How do you grip a protein surface where oily side chains sit among lysines and carboxylates? That was the problem on small ribosomal subunit protein uS7 from Endomicrobium trichonymphae, where the site ran along a charge-rich helix and out to an aromatic tail. A binder here had to cover the nonpolar patches while leaving each charge either a partner or access to water.

Target sequence: MPRKALKPKEKRGLPEPDSKFGSVQIARFISKLNFEGKKSIAESIMYGSFDIIKERTGEDPVSVFNRALENIRPLLEVRPRRVGGATYQVPMEVPVIRSTTLAINWLIGIARSKTGKPMREKLAQEIIDASKKEGAAVKKREDTHKMAEANKAFAHYRW

Starting minibinder, 81 residues: QHFSLAELRERYEQWKAAQKEFKELEEFFAKRLAEYEADGGDGEYVAFYATQIKKLKVDIEKKQKTIDELEAAIKEAEAQQ

Structure prediction before any mutation:
């Protein structure tokens, strides 16, 4: 009888697709939205926000969500780099996985910071605004780029 | 390699313009931070903008040192004419 094959080192980094839409990106978002290990609550918030997105826009909420993430993901950021014992702020391109993580965290943080409405409604409105290139998450992307571009434009000056 | 007086003056103006840009960006971020604080923003947003302002202040100080060095070099070059 053949031995069970020895598995190679498992690749990690992305969750299983979400149960409702089969989307890895939605699953990533639910995982970050998950507070204190209560995944069913995070799922209820996410899918409830999608119902609100559909109601308010008439569009496919998955399409609106993906467009929102694309509009929030930063392309450039400054990172500290040590050169000759000194630390400098260096503009660097942002890898896709990190830029997606930043966009997800920014959306969640912005929605959580607002008061007076259920989380599902706050999240829905932030996603809708970002899909139109508006809202605080898109402003944070723009400000991240302003910092990076200022450092990039000056990087070639020498004295 | 020695720079001409005209080259030193050009670099001086370039560095002054760059510092002015960073000072304006610092003011912009300070205004953005104040807006988030007034809206009850969470600590993540306050920390984000506070960090950017801190980085800009350090860079502005470094640029000032370079500007002072250029000013001194210009004065020395003027004395040699």
């Amino acid at each position: 009888m053949p031995r069970k094959a020895l598995k190679p080192k498992e690749k990690r980094g992305l969750p299983e697709p979400d149960s409702k839409f089969g989307s890895v990106q939605i699953a990533r978002f639910i995982s970050k939205l998950n507070f204190e290990g209560k995944k069913s609550i995070a799922e209820s918030i996410m899918y409830g926000s999608f119902d609100i997105i559909k109601e308010r826009t008439g569009e496919d909420p998955v399409s609106v969500f993906n467009r929102a993430l694309e509009n929030i993901r930063p392309l450039l950021e400054v990172r500290p780099r040590r050169v000759g014992g000194a630390t400098y702020q260096v503009p660097m391109e942002v890898p896709v996985i990190r830029s997606t993580t930043l966009a997800i965290n920014w959306l969640i943080g912005i929605a959580r910071s607002k008061t007076g409405k259920p989380m599902r409604e706050k999240l829905a409105q932030e996603i809708i605004d970002a899909s139109k290139k508006e809202g605080a998450a898109v402003k944070k992307r723009e400000d991240t780029h302003k910092m990076a571009e200022a450092n990039k434009a000056f990087a070639h000056y020498r004295w | 390699q020695h720079f001409s007086l005209a080259e030193l003056r050009e670099r001086y103006e370039q560095w002054k313009a760059a510092q002015k840009e960073f000072k304006e960006l610092e003011e912009f971020f300070a205004k953005r931070l104040a807006e988030y604080e007034a809206d009850g923003g969470d600590g993540e947003y306050v920390a984000f903008y506070a960090t950017q302002i801190k980085k800009l202040k350090v860079d502005i100080e470094k640029k000032q040192k370079t500007i002072d060095e250029l000013e001194a070099a210009i004065k020395e070059a003027e004395a040699q004419q």

All structures and outcomes here were computed, so treat them as plausible predictions that no experiment has checked.

In the starting model, two binder helices lay along the site. Binder F3, L8, W15 and L70 gathered around the target's terminal W159, while binder F22, L25, F29 and L56 covered the stretch around target M147 and A150. Further along, binder R32 and Y49 made polar contacts with target D143. Every edit below is on the binder, and "the parent" means the best design at that point.

Against the parent, the F48Y mutant roughly tied on predicted affinity. F48, on the binder's second helix, had rested against target K140, whereas the tyrosine only grazed K140 and D143. The pose shifted, adding salt bridges from binder E21 to target K152 and from binder R32 to target E142, but pulling binder F3, L8 and Q14 off the aromatic tail. Those changes may have cancelled out, and the edit was not kept.

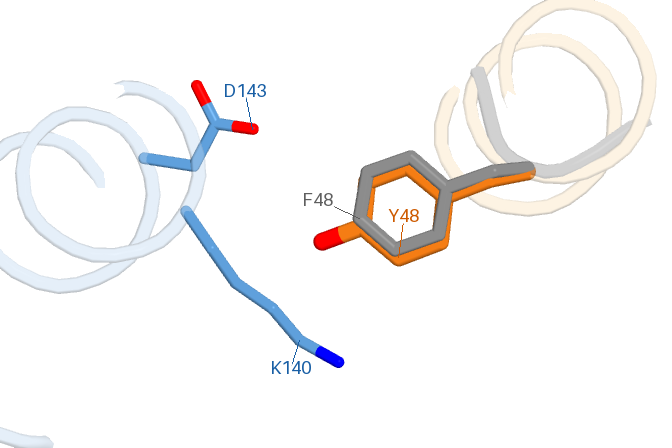
F48Y near target K140 and D143, with the old binder laid onto the new pose; close-ups show the old side chain in gray, the new in orange and target residues in blue. Dashes in these pictures mark polar contacts in a single prediction; only those that persist from model to model count as bonds in the text.

R32Y on the binder: predicted binding was down versus the parent. The arginine, on the first helix, had lain against target K139 and formed a salt bridge with target D143. The mutant could not be placed reliably, so its contacts are unknown. Tyrosine carries no positive charge, which makes the lost ion pair a reasonable suspect.

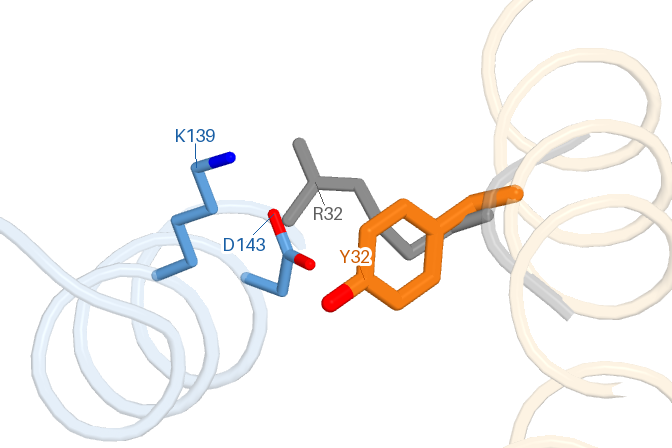
R32Y beside target K139 and D143, with the mutant laid onto the parent's pose.

Here's what F3Q/E21D did to this binder: it lowered predicted affinity. F3, in the N-terminal loop, had touched target W159, while E21 on the first helix had no steady partner. No dependable pose emerged. Trading an aromatic ring for a polar amide could have loosened the hold on W159, and aspartate is a poorer helix former than glutamate, but the two effects could not be separated.

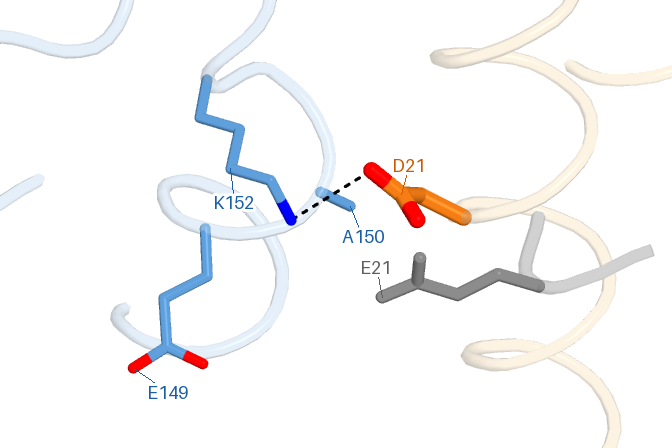
E21D with target E149, A150 and K152.

Note on L8E/R32T: modelled binding went down. These first-helix edits put a carboxylate where leucine had met target W159 and a short, neutral side chain where arginine had reached target D143. Either might have hurt, and the mutant's placement was too uncertain to say which.

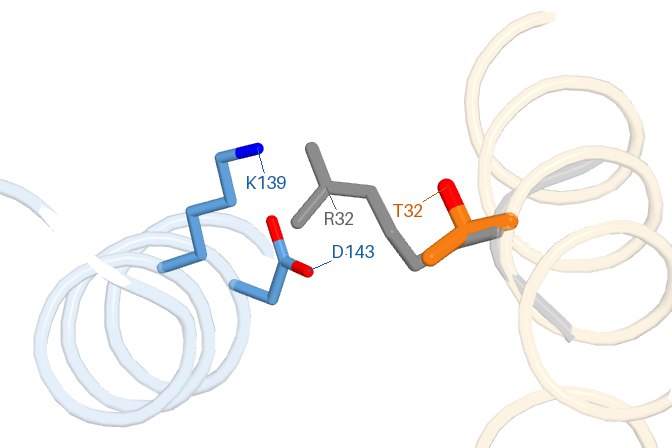
R32T near target K139 and D143, with the mutant superimposed on the parent's pose.

The binder bearing F28L performed about like the parent in the prediction. Leucine at this first-helix position leaned on target K146 as phenylalanine had, suggesting that the lysine's hydrocarbon stem did not need an aromatic partner. Among other shifts, binder E21 picked up target A150 and binder F29 lost target M147. With no clear gain, the parent kept F28.

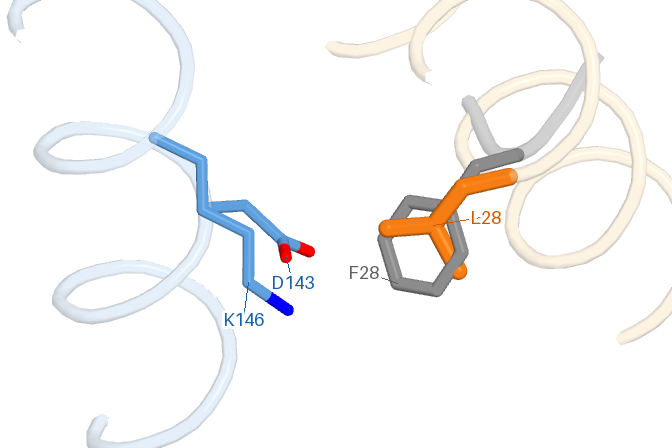
F28L alongside target D143 and K146.

Against the parent, the F22L/A73M mutant lost on predicted affinity. F22, on the first helix, had covered target A150 and N151, while A73 on the second had no regular contact. The mutant gave no trustworthy pose. A small residue like target A150 leaves room for a broad ring, which leucine may have filled less well, though A73M could also have contributed.

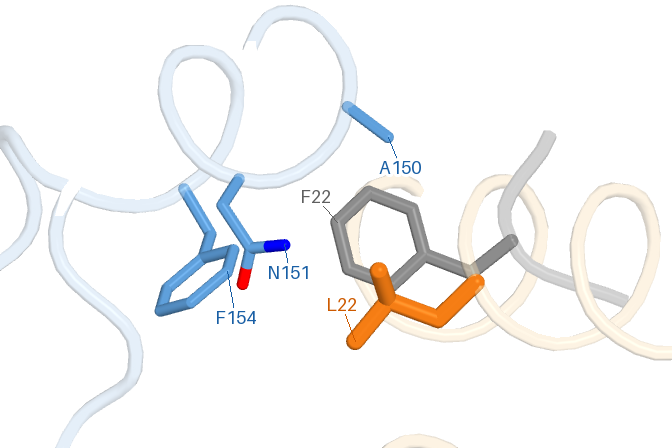
F22L with target A150, N151 and F154.

F29Y/D42E on the binder: computed binding fell relative to the parent. F29, on the first helix, had sat against target D143 and M147, and D42, in the loop between the helices, against target S113. The new hydroxyl may have been awkward to bury, or the longer acid may have disturbed the loop. Without a reliable pose, both remain guesses.

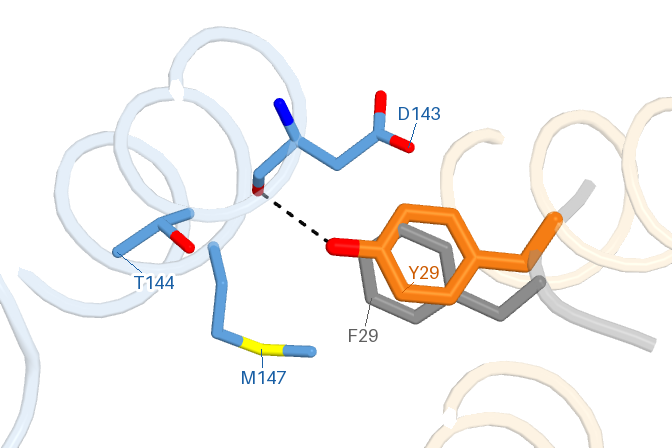
F29Y with target D143, T144 and M147.

Here's what R32Y/K55Y did: it reduced the expected affinity. Besides removing the arginine that paired with target D143, it put a rigid ring on the second helix where a flexible lysine had met target Q89 and M147. The binding geometry was unresolved. Since R32Y had already lost alone, this said little about K55Y.

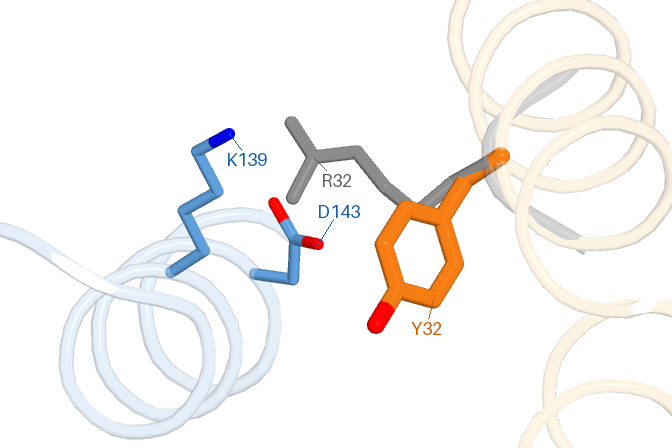
R32Y from the R32Y/K55Y mutant, laid onto the parent's pose near target K139 and D143.

Note on Q14K/R32Y: predicted binding dropped. Q14, on the first helix, had touched target Y157. Lysine can interact well with an aromatic face, but there was no credible pose to show whether it did. At most, Q14K failed to make up for replacing the arginine.

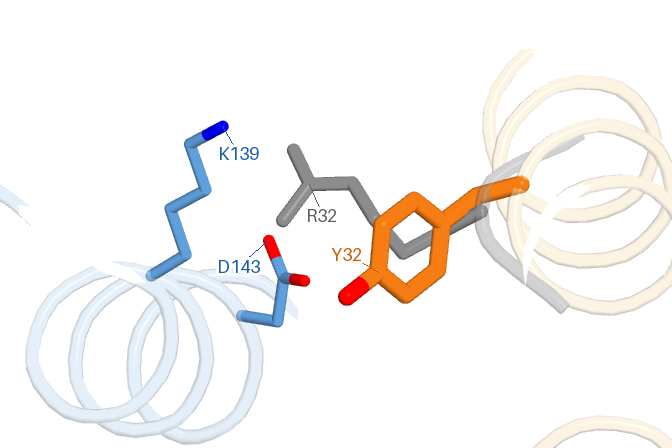
R32Y from the Q14K/R32Y mutant, laid onto the parent's pose beside target K139 and D143.

The binder bearing K63M underperformed the parent in the model. K63, on the second helix, had lain against target F154. Methionine would seem a natural neighbour for that ring, yet the mutant found no convincing placement. The contacts did not explain this loss.

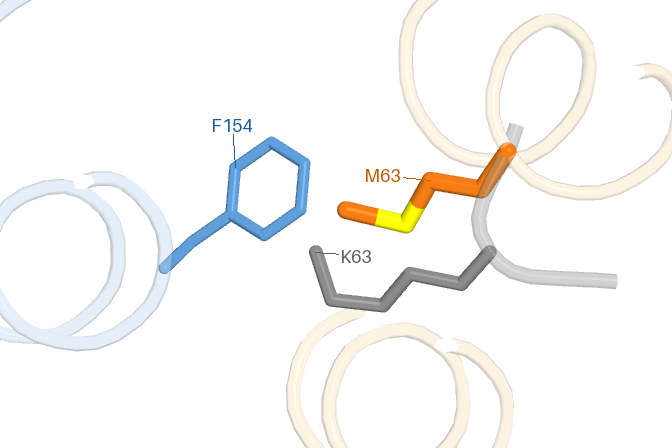
K63M next to target F154.

Against the parent, the L25Q mutant came out lower on computed affinity. L25, midway along the first helix, had nestled against target K146 and M147. The glutamine's position was uncertain, but an amide on that largely nonpolar patch would probably give up water without gaining good hydrogen bonds.

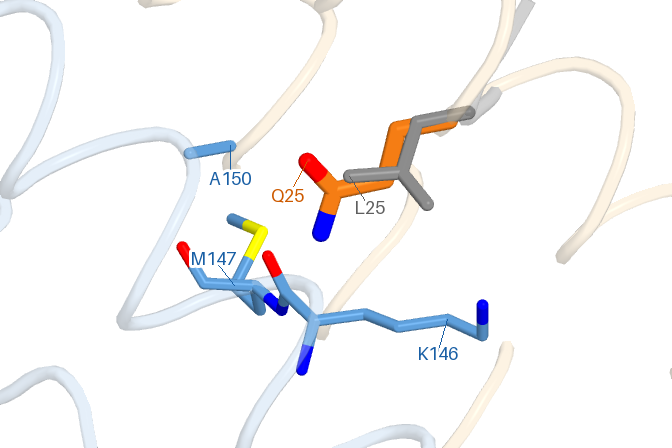
L25Q near target K146, M147 and A150, with the mutant overlaid on the parent's pose.

W15H on the binder: predicted binding was weaker than the parent's. This first-helix tryptophan had spanned target F154, Y157 and W159. Histidine is smaller and more polar, so it likely offered that aromatic cluster less surface, although no firm pose was available to confirm it. The starting design was still the parent.

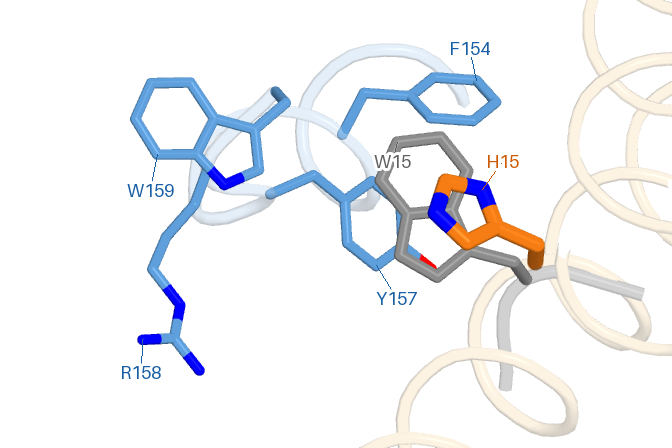
W15H with target F154, Y157, R158 and W159.

Here's what G41L did to this binder: it raised predicted affinity. Glycine in the connecting loop had made no steady contact, whereas leucine reached target I110 and K114. Binder Y45 also gained a hydrogen bond to the backbone of target A136, and binder E21 met target A150. The benefit plausibly came from extending nonpolar contact onto a neighbouring target helix. This mutant became the parent.

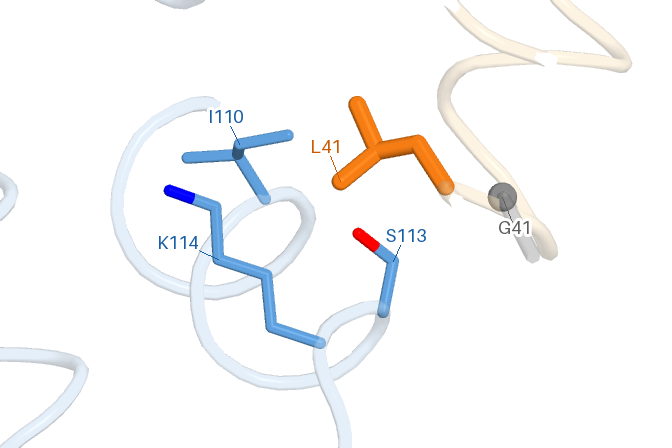
G41L with target I110, S113 and K114.

Note on F22V: modelled binding went down sharply from the new parent. The ring over target A150 and N151 was gone, and the mutant had no well-defined pose. Valine is short and, being beta-branched, a mediocre helix former. Together with the earlier mutant containing F22L, this suggested that the position needed size and reach as well as hydrophobicity.

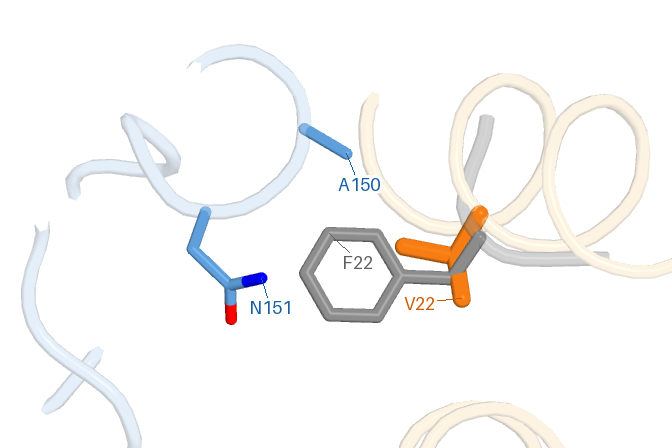
F22V beside target A150 and N151.

The binder bearing Y36F/F48W outperformed the parent by a wide predicted margin. On the first helix, Y36 had only brushed target A136 and K139 in the parent, and phenylalanine settled against both. On the second, tryptophan kept the contact with target K140 and extended it to D143 and T144. Binder E35 gained a salt bridge to target K139 and binder Y45 reached target W106, while binder L41 lost target K114 and binder K63 lost target F154.

Dropping the hydroxyl may have let F36 sit closer, and the larger indole may have covered surface that neither phenylalanine nor tyrosine could at position 48. Neither edit was tried alone, so the credit belongs to the pair. Both were carried forward alongside G41L.

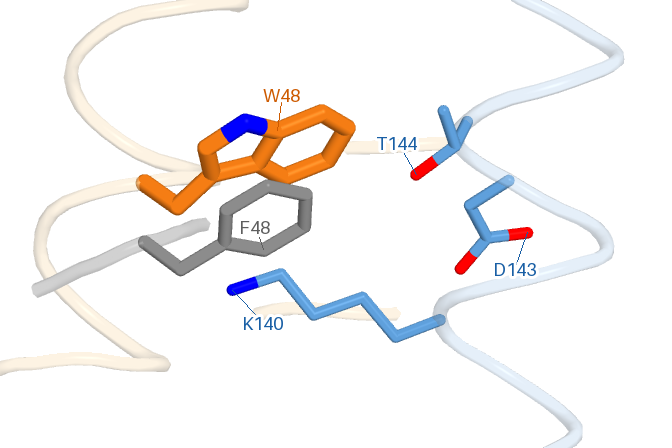
F48W with target K140, D143 and T144.

Against that parent, the F36P mutant lost heavily on predicted affinity. Phenylalanine had covered target A136 and K139, but proline made no lasting contact. Binder Y45 also lost target W106, and distant binder F3 and L8 came off target W159. Proline lacks the backbone NH that a helix uses for hydrogen bonding, so a distorted first helix may have spread the damage.

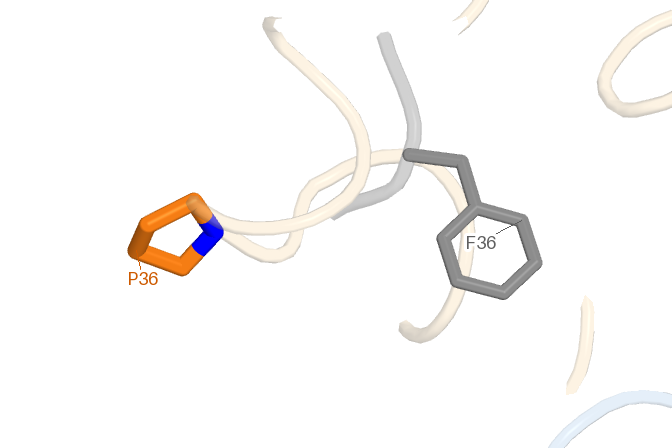
F36P with the old binder laid onto the new pose and no target residue close enough to draw.

R32M/E35K on the binder: predicted binding was far below the parent's. R32 had bridged to target E142 and D143, despite lying near the like charge of target K139, and E35 had paired with that lysine. The mutant could not be positioned with confidence. Methionine cannot form those bridges and a lysine at 35 could repel K139, so poorer charge matching was the likely cause, though each edit's share is unknown.

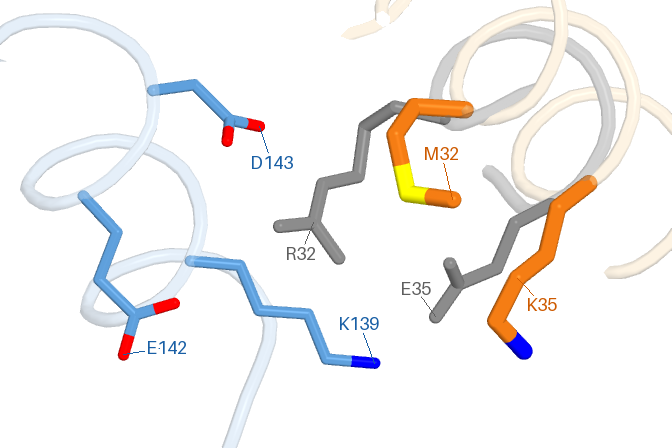
R32M/E35K near target K139, E142 and D143, with the mutant laid onto the parent's pose.

The best design overall was therefore Y36F/G41L/F48W, with a confidently modelled interface and predicted binding far better than the start.

Final sequence: QHFSLAELRERYEQWKAAQKEFKELEEFFAKRLAEFEADGLDGEYVAWYATQIKKLKVDIEKKQKTIDELEAAIKEAEAQQ

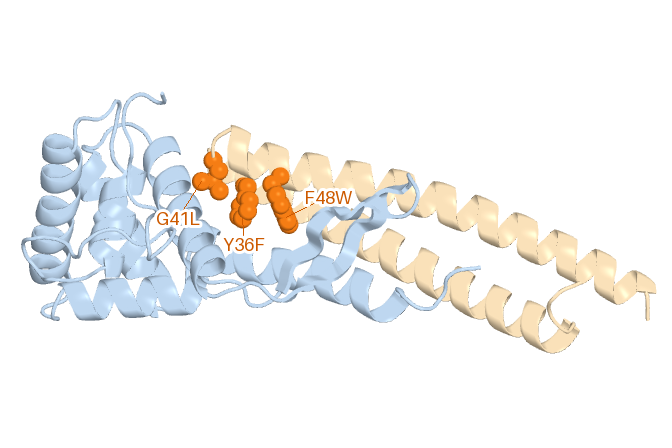
The whole final complex, with the target in pale blue, the binder in pale orange and side chains that differ from the start as orange spheres.

For this target, the predictions favored broad nonpolar coverage around well-matched charges. On the binder, that meant leucine at 41 against target I110, plus phenylalanine at 36 and tryptophan at 48, taken together, along the target helix from A136 to T144. They also favored keeping a large ring at 22 over target A150, leucine at 25 beside target M147, and tryptophan at 15 by target W159. For charge, the preferred arrangement had binder R32 facing target E142 and D143, and binder E35 facing target K139. Binder position 28 accepted either phenylalanine or leucine, while 63 did better as lysine than methionine for reasons that stayed unclear. The predictions argued against shrinking the binder's rings at 15 and 22, making 25 polar, removing the positive charge at 32, or putting proline into the helix at 36.